The starting design is an antibody Fv set against a DUF2262 domain-containing protein from Flavobacteriales.

Target: MKTKRNKHQVLTKFGEILFEEYEFQNEWIAKIPDDNYEISFIIENKIDWDLIKQIVEELIDKKKNLTEIAESVLIPFYKSIFNNEYQEREGYFELICIEIKKYDGNYENFKCEINLCFAIHSKTNFVMDPYATYSCTFLKEYYNYVLAKVEREI

Starting design: VH: QVQLQQSGPEVVKPGASVKMSCKASGYPFTERYSHWVRQKPGQGLDWIGYISTNGVYMDYDEKFKGKATLTSDTSTSTAYMELSSLRSEDTAVYYCARPIRRYKPSYGLAYWGQGTLVTVSS VL: DIVMTQSPDSLAVSLGERVTMNCKSSQSLLYNPDQINVLAWYQQKPGQSPKLLIYWASTRASGVPDRFSGSGSGTDFTLTISSVQAEDVAVYYCQQSLSGPTFGGGTKLEIK

Co-folded model of the target and the binder:
């Protein structure tokens, strides 16, 4: 028997995005159109859907830049653990989730913590490091994203 | 609550193929990996393989290569397994299962479907 | 392939007794980068799907009673039930996932 979940549709400049509430995990999750990653946010305050819309639109717009920054630190981090396997297996990081945490402010000036979560793969479609995910945490303050943490989680 | 609903039992002749399904609910289908496990009557558990939800990443136990084909359909939150060239020794219950954490392919399998019985008889 | 060997094949005990069962792997299950033994235990009651009990050799899954515990390292692992209950009648399987996952042959637990 399916459990009914609360849903909220956000109309963005990139299309309609449907958030679904997952009460057990205390989060809302949306699959992003035309891509294979999801955006989630953790409920810490009352939900300001206009603020969420603004944050989501900015993240989608800046995804490429944030991903490039993340890869620039994740590649050497991976190599520090696994030596030359990255080059030998033609490794790459696949973005799988963006988590929005500690968000506050309004659509003109907001702050948040953004966690970009990746899996690492080989370009020959083999999974590398199958027990771990890799993430980069950014802090959004003013108009800049500052890389605050790099981690490998098992 | 996470629920994995598998397709119903199949009775088939030797040489046939079957395709079974595993639909996830109560959980984002973007959970990255679906595993499949065989259990022959009165016997233990055999891992068959896994597939990522985007259908690009997969691995099979060697004895199931060429026998099992895994696919995934994110639009319906459904993973599929096709078994080909069935023989009487392929008679078994086939389970789908999902790992305890999102985004990790080889990890304790916390969520299990009810199983699909496949009976191969002449 | 990593071969998983369980012992004994079956055992019968009285209610409330302490039970141990063993699982051996043909090679170390230690994932060196994280120093974690990638070993899980499952319970399968008659007519039911398997249920995860323990992962990473010693971590209880959510909702699993405290009477179940796992221990061991490298190639030798043990599942312990501190005080067997009637509902513990099942077959217990260990599983490695350091490589392509493989299961042990199972240990059947019965009540005398």
């Amino acid at each position: 028997m399916k459990t009914k979940r609360n849903k909220h549709q956000v109309l963005t400049k990139f299309g309609e995005i449907l958030f679904e509430e997952y009460e057990f995990q205390n989060e809302w999750i949306a699959k992003i159109p035309d891509d294979n990653y999801e955006i989630s946010f953790i409920i810490e305050n009352k939900i300001d859907w206009d603020l969420i819309k603004q944050i989501v639109e900015e993240l989608i717009d800046k995804k490429k830049n944030l991903t490039e920054i993340a890869e620039s630190v994740l590649i050497p981090f991976y190599k520090s653990i696994f030596n030359n396997e990255y080059q030998e297996r033609e490794g790459y990081f696949e973005l799988i989730c963006i988590e929005i945490k500690k968000y506050d402010g309004n659509y003109e000036n907001f702050k948040c913590e953004i966690n970009l979560c990746f899996a690492i793969h080989s370009k020959t479609n083999f999974v590398m490091d199958p027990y771990a995910t890799y993430s980069c945490t950014f802090l959004k303050e003013y108009y800049n994203y500052v890389l605050a943490k790099v981690e490998r989680e098992i | 609550q996470v629920q994995l609903q598998q397709s119903g039992p199949e009775v088939v002749k030797p040489g046939a193929s079957v395709k079974m399904s595993c639909k996830a609910s109560g959980y984002p289908f973007t959970e990255r990996y679906s595993h499949w496990v065989r259990q022959k009557p009165g016997q233990g558990l055999d891992w068959i393989g896994y597939i990522s939800t985007n259908g690009v990443y997969m691995d099979y136990d060697e004895k199931f290569k060429g026998k099992a084909t895994l696919t995934s359909d994110t639009s319906t939150s459904t993973a599929y397994m096709e078994l080909s060239s069935l023989r009487s020794e392929d008679t078994a219950v086939y389970y789908c299962a999902r790992p305890i954490r999102r985004y990790k392919p080889s990890y304790g399998l916390a969520y299990w479907g009810q199983g699909t019985l496949v009976t191969v008889s002449s | 392939d990593i071969v998983m060997t369980q012992s004994p094949d079956s055992l019968a005990v009285s209610l409330g007794e302490r039970v141990t069962m063993n699982c051996k792997s043909s090679q170390s299950l230690l994932y060196n980068p994280d120093q974690i033994n990638v070993l899980a235990w499952y319970q399968q009651k008659p007519g039911q799907s398997p249920k995860l009990l323990i992962y990473w050799a010693s971590t209880r899954a959510s909702g699993v009673p405290d009477r179940f515990s796992g221990s061991g390292s490298g190639t030798d692992f043990t599942l312990t039930i501190s005080s067997v209950q009637a509902e513990d009648v099942a077959v217990y399987y260990c599983q490695q996932s350091l490589s392509g996952p493989t299961f042990g042959g199972g240990t059947k637990l019965e009540i005398k």

Binder residues carry H: or L: for the heavy or light chain, numbered sequentially along each, and unprefixed residues are the target's. The heavy-chain loops lie over strands bearing Glu38, Glu94 and Ile96. CDR-H3 and the light chain meet at Tyr131, and CDR-L1 also reaches Arg152 and Ile154. All structures and binding changes here are computed, not measured. Each candidate is built on and compared with the reference, the best design so far.

## Candidate 1

H:Val56Arg with L:Val38Leu is predicted to destabilize the complex severely. In the reference, H:Val56 grazes Asn125 from CDR-H2 and L:Val38 rests against Tyr131. Both side chains grow, and one gains a charge, but the candidate has no reliable pose to show which matters.

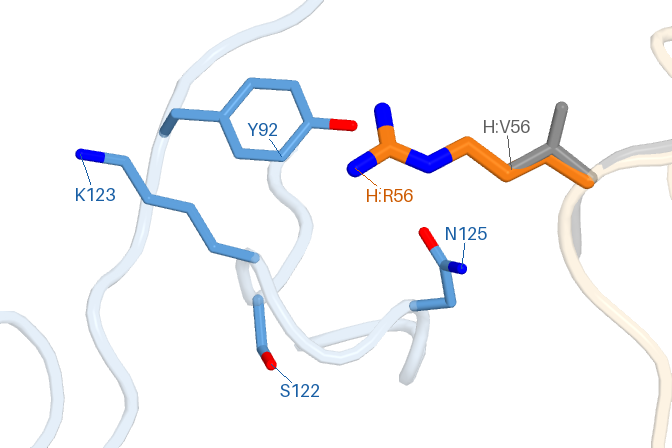
H:Val56Arg laid onto the reference pose near Tyr92 and Asn125, with the old side chain gray, the new one orange and target residues blue. In every panel, a dashed line is a polar contact in that particular model; the text follows the consensus of the predictions, so the two can differ.

## Candidate 2

With H:Tyr50His and H:Tyr103His, the modelled interaction gets much weaker. H:Tyr50 only brushes Val127, whereas H:Tyr103 hydrogen-bonds to Glu38 and lies against Ile96. A shorter, more polar histidine may be unable to do both jobs, though no dependable pose emerges to confirm this.

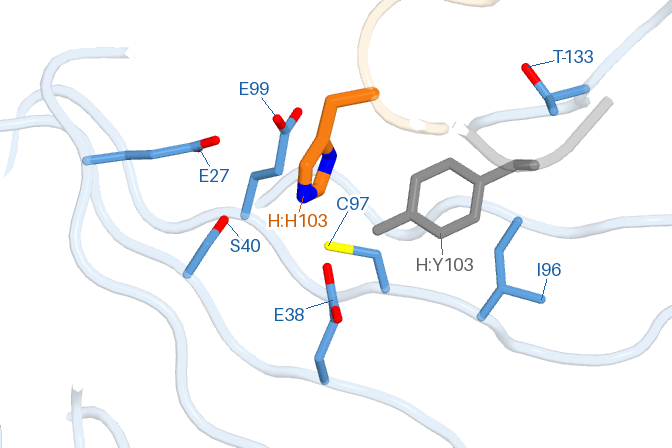
H:Tyr103His laid onto the reference pose beside Glu38, Ile96 and Cys97.

## Candidate 3

Combining H:Arg32Gly and L:Ser99Asn is expected to hurt. The CDR-H1 arginine forms a salt bridge with Glu94, hydrogen-bonds to the Asn36 backbone and leans on Ile96. Glycine keeps none of this, and L:Asn99 adds only a glancing touch on Tyr131. The pose shifts, bringing H:Glu31 near the like-charged Glu38.

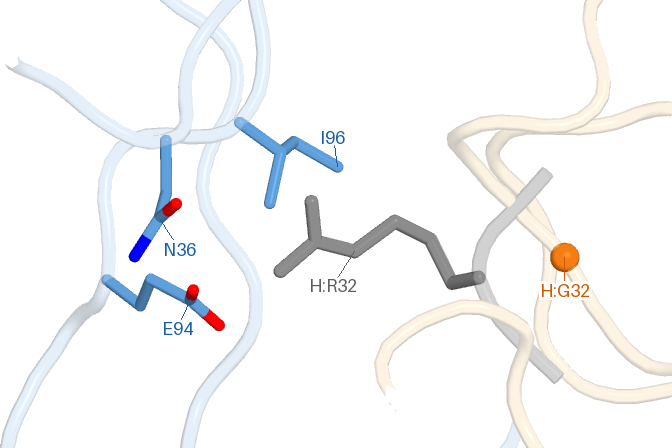
H:Arg32Gly with Asn36, Glu94 and Ile96.

## Candidate 4

H:Arg32Ile alone is predicted to destabilize the complex. Isoleucine finds no lasting contact, even with Ile96. The pose moves again, and H:Lys104 leaves Tyr131 and Ala132, as it does with glycine. Hydrophobic bulk apparently cannot substitute for arginine's reach and charge on this acidic surface.

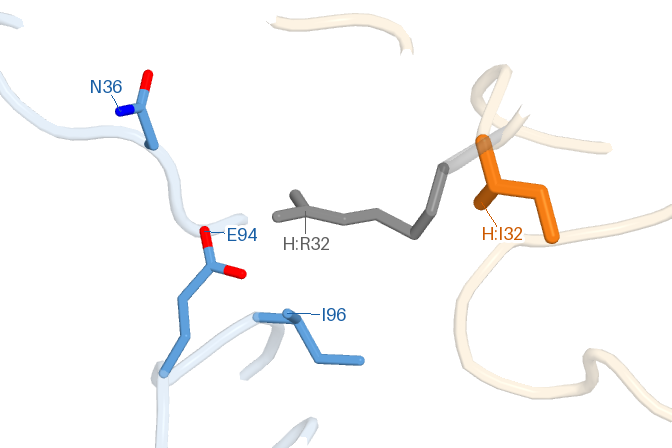
H:Arg32Ile with Asn36, Glu94 and Ile96.

## Candidate 5

H:Arg101Lys and L:Asp34Asn together make the modelled interaction far weaker. In the reference, H:Arg101 hydrogen-bonds to the Ile154 backbone, while L:Asp34 pairs with Arg152 and touches Ile154. Asparagine keeps the shape but loses the charge needed for a salt bridge. That is a plausible cause, but the pose is uncertain and the lysine may contribute.

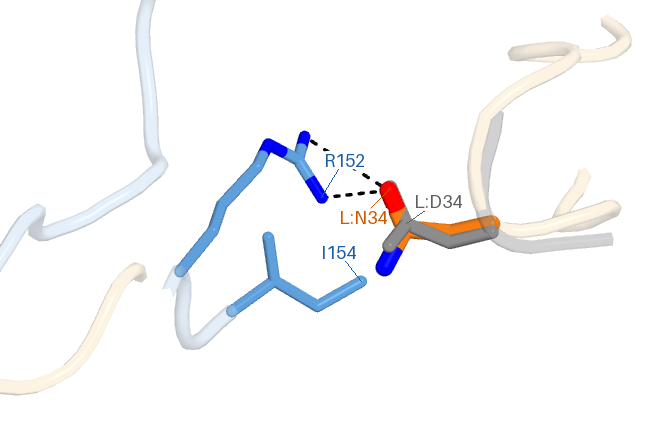
L:Asp34Asn with Arg152 and Ile154.

## Candidate 6

H:Ser106Leu with H:Gly108Pro is predicted to stabilize the complex. The serine lies against Tyr131, while leucine covers Val127 and Pro130 and makes a main-chain hydrogen bond with Pro130. Position 108 has no steady contact before or after, though proline may stiffen CDR-H3. Either replacement could be responsible, and both enter the reference.

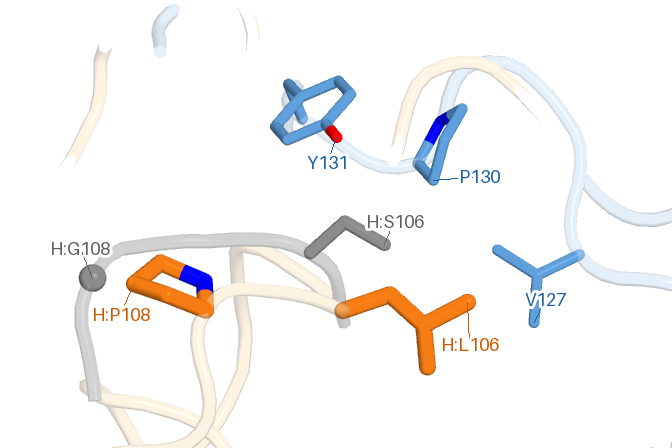
H:Ser106Leu and H:Gly108Pro with Val127, Pro130 and Tyr131.

## Candidate 7

The pair H:Glu31Leu and L:Val38Leu is expected to help. Neither residue at H:31 holds a steady contact, but the replacement removes a negative charge near an acidic surface. L:Leu38 stays against Tyr131, H:Lys104 returns to that ring, and H:Pro105 meets Val127. Both replacements are carried forward, their contributions unresolved. The leucine's presence here casts suspicion on H:Val56Arg in candidate 1.

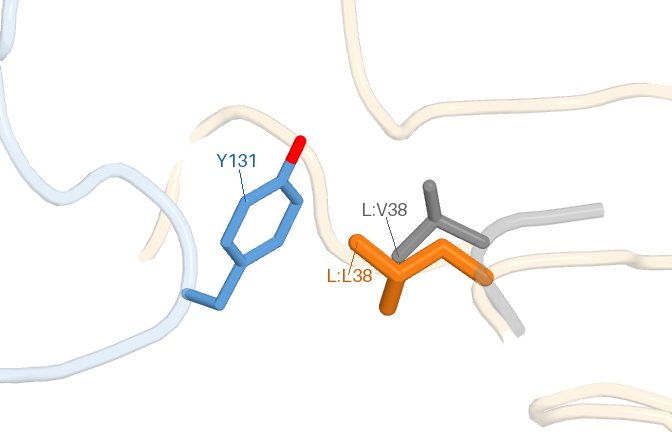
L:Val38Leu with Tyr131.

## Candidate 8

After H:Tyr33Asp and L:Asp34Val, the modelled interaction is drastically weaker, with no trustworthy pose. The first puts a charge where a ring covers the nonpolar Val127, and the second removes the partner of Arg152. Either could be costly, although both candidates lacking L:Asp34 fare very poorly.

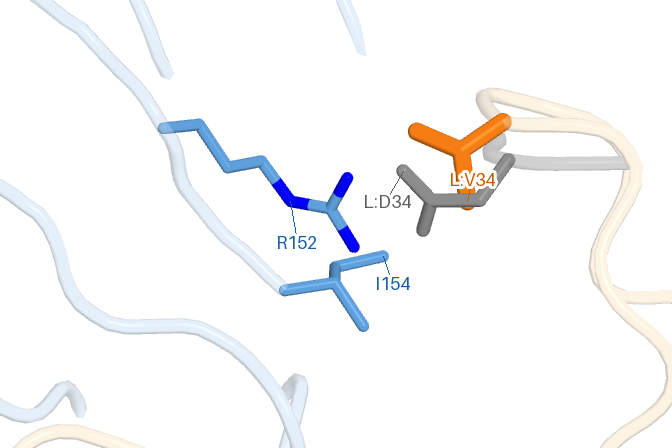
L:Asp34Val with Arg152 and Ile154.

## Candidate 9

H:Tyr103Trp plus L:Trp56Phe is predicted to destabilize the complex. H:Trp103 still lies against Glu38 and Ile96, but gives up tyrosine's hydrogen bond to Glu38 and its contact with Cys97. In CDR-L2, the smaller phenylalanine loses tryptophan's hold on Ile154. Aromatic character alone seems insufficient at one or both sites.

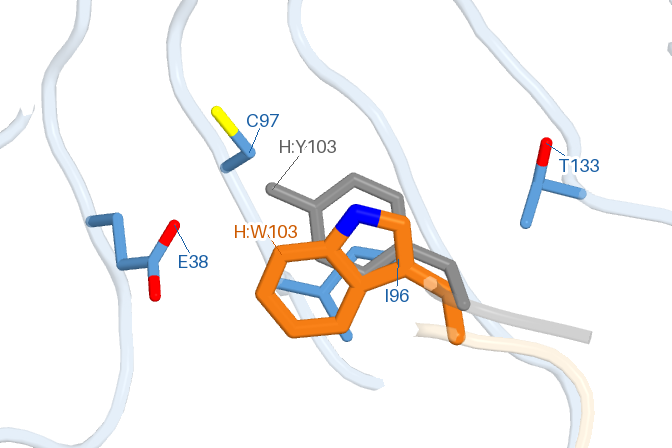
H:Tyr103Trp with Glu38, Ile96, Cys97 and Thr133.

## Candidate 10

Introducing H:Val56Pro and H:Tyr57Phe is expected to hurt. Proline trades a faint contact with Asn125 for one with Asn36. Phenylalanine keeps tyrosine's contacts with Glu94 and His121 but exchanges Asn125 for Tyr92. H:Leu106 also loses its main-chain bond to Pro130, so the cost may lie in rearrangement beyond CDR-H2.

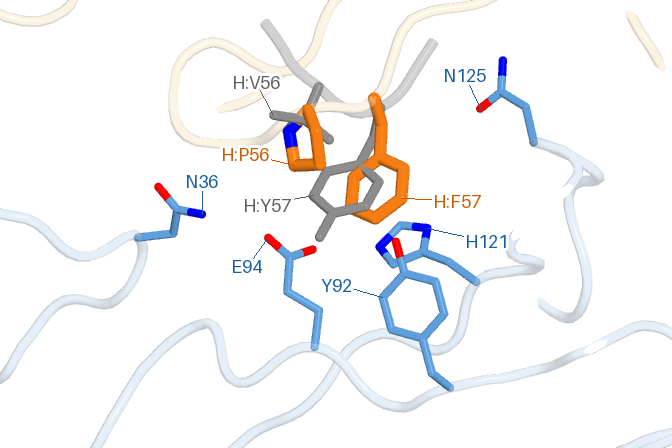
H:Val56Pro and H:Tyr57Phe with Asn36, Tyr92, Glu94, His121 and Asn125.

## Candidate 11

With H:Tyr50Phe and L:Leu38Met, the modelled interaction gets weaker. Phenylalanine sits more firmly against Val127 than tyrosine does, and methionine retains the Tyr131 contact. Elsewhere H:Tyr27 leaves Phe24, while H:Asn54 gains a hydrogen bond to Glu94. These contacts offer no clear explanation.

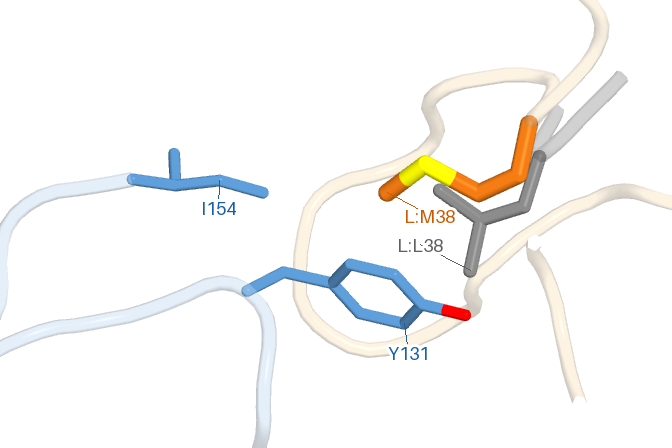
L:Leu38Met with Tyr131 and Ile154.

## Candidate 12

H:Tyr107Ser on its own is predicted to stabilize the complex. The tyrosine contacts Tyr131 and Ile154 and hydrogen-bonds to the Ile154 backbone, whereas serine merely skims Pro130. The gains appear elsewhere: H:Arg32 pairs with Glu38, H:Val56 settles against Asn125, and H:Tyr57 hydrogen-bonds to His121. Removing the bulky ring may let the heavy chain seat better. The serine joins the reference.

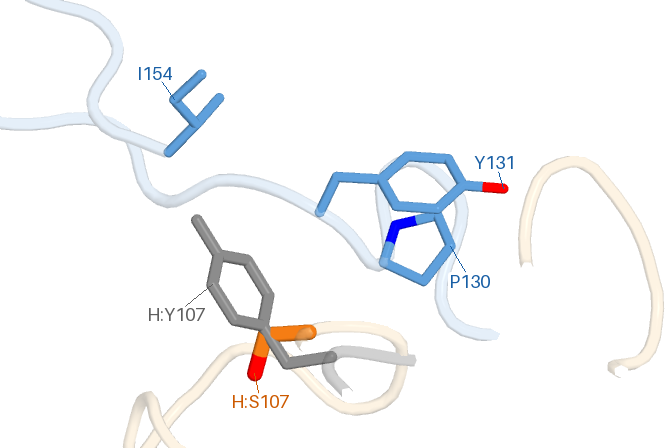
H:Tyr107Ser with Pro130, Tyr131 and Ile154.

## Candidate 13

H:Tyr50Thr with L:Trp56Gln is expected to hurt badly. Threonine loses the light touch on Val127, and glutamine abandons Ile154. The pose shifts, separating H:Arg32 from Glu38 and H:Tyr33 from Val127. As with phenylalanine, the loss at L:56 suggests that tryptophan's broad ring is needed to reach Ile154, though neither candidate isolates it.

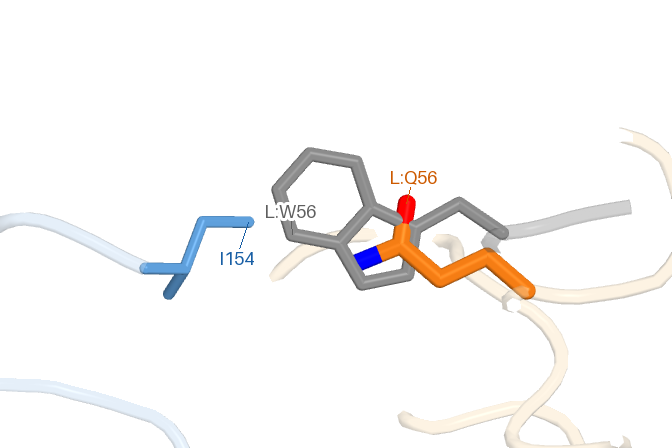
L:Trp56Gln with Ile154.

## Candidate 14

Together, H:Arg101Pro and H:Leu106Phe are predicted to destabilize the complex greatly. Phenylalanine preserves leucine's contacts with Pro130 and Tyr131, including the main-chain bond, and proline loses only a marginal touch on Ile154. Yet H:Leu31 leaves Ile96, H:Tyr33 leaves Val127, and H:Arg32 switches from Glu38 to Glu94. Proline may distort CDR-H3, but the local contacts do not explain so large a loss.

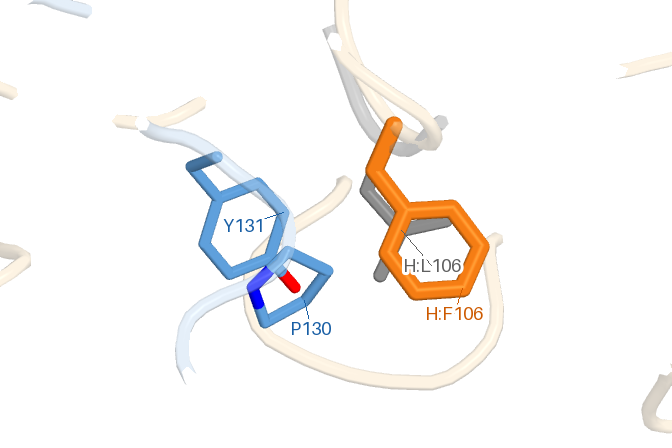
H:Leu106Phe with Pro130 and Tyr131.

## Candidate 15

The replacements H:Val56Arg and H:Pro105Val make the modelled interaction weaker. Arginine loses valine's contact with Asn125 and finds no partner. H:Val105 keeps Pro130, adding a main-chain bond, but releases Val127. The pose shifts and H:Arg32 again trades Glu38 for Glu94. Arginine appears poorly suited to H:56, although it never appears as a lone replacement.

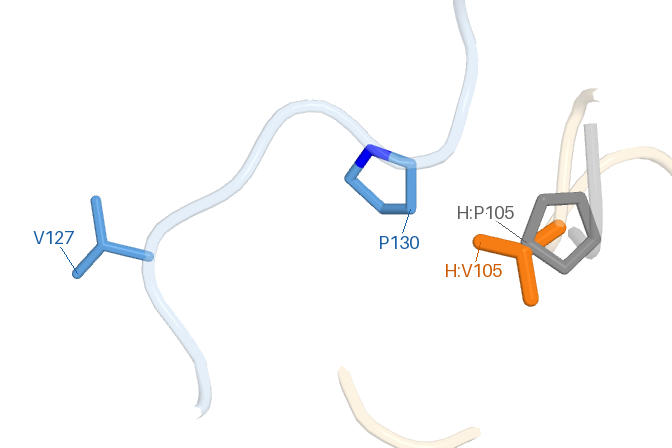
H:Pro105Val with Val127 and Pro130.

## The resulting design

The best design is candidate 12, carrying H:Glu31Leu, H:Ser106Leu, H:Tyr107Ser, H:Gly108Pro and L:Val38Leu. Its modelled interaction is far stronger than the starting design's, and its interface is predicted with confidence.

Final design: VH: QVQLQQSGPEVVKPGASVKMSCKASGYPFTLRYSHWVRQKPGQGLDWIGYISTNGVYMDYDEKFKGKATLTSDTSTSTAYMELSSLRSEDTAVYYCARPIRRYKPLSPLAYWGQGTLVTVSS VL: DIVMTQSPDSLAVSLGERVTMNCKSSQSLLYNPDQINLLAWYQQKPGQSPKLLIYWASTRASGVPDRFSGSGSGTDFTLTISSVQAEDVAVYYCQQSLSGPTFGGGTKLEIK

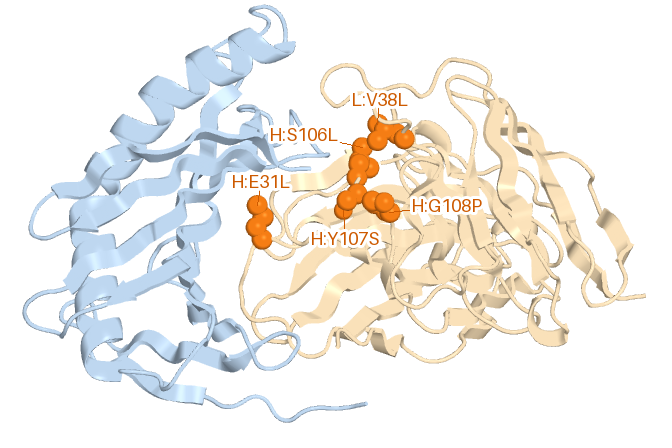
The whole final complex, with the target pale blue, the binder pale orange and side chains that differ from the start as orange spheres.

On the target's acidic strands, the predictions favor a long positive side chain at H:32 and a tyrosine at H:103 that both hydrogen-bonds to Glu38 and covers Ile96. Leucine at H:31 lies against Ile96 too, H:Arg102 pairs with Glu27, and H:Tyr57 hydrogen-bonds to Tyr92, Glu94 and His121.

Around Val127, Pro130 and Tyr131, they favor nonpolar packing from H:Tyr33, H:Pro105, H:Leu106 and L:Leu38, with a small residue at H:107 and proline behind it. At the target's C-terminal end, they favor an acid at L:34 for Arg152 and a broad ring at L:56 for Ile154, whose backbone H:Lys104 engages.

The predictions argue against removing the charge at H:32 or L:34, shrinking L:Trp56, placing arginine or proline at H:56, and replacing H:Tyr50, H:Arg101 or H:Tyr103. Only the preferences at H:32 and H:107 rest on single replacements, so the others are less certain.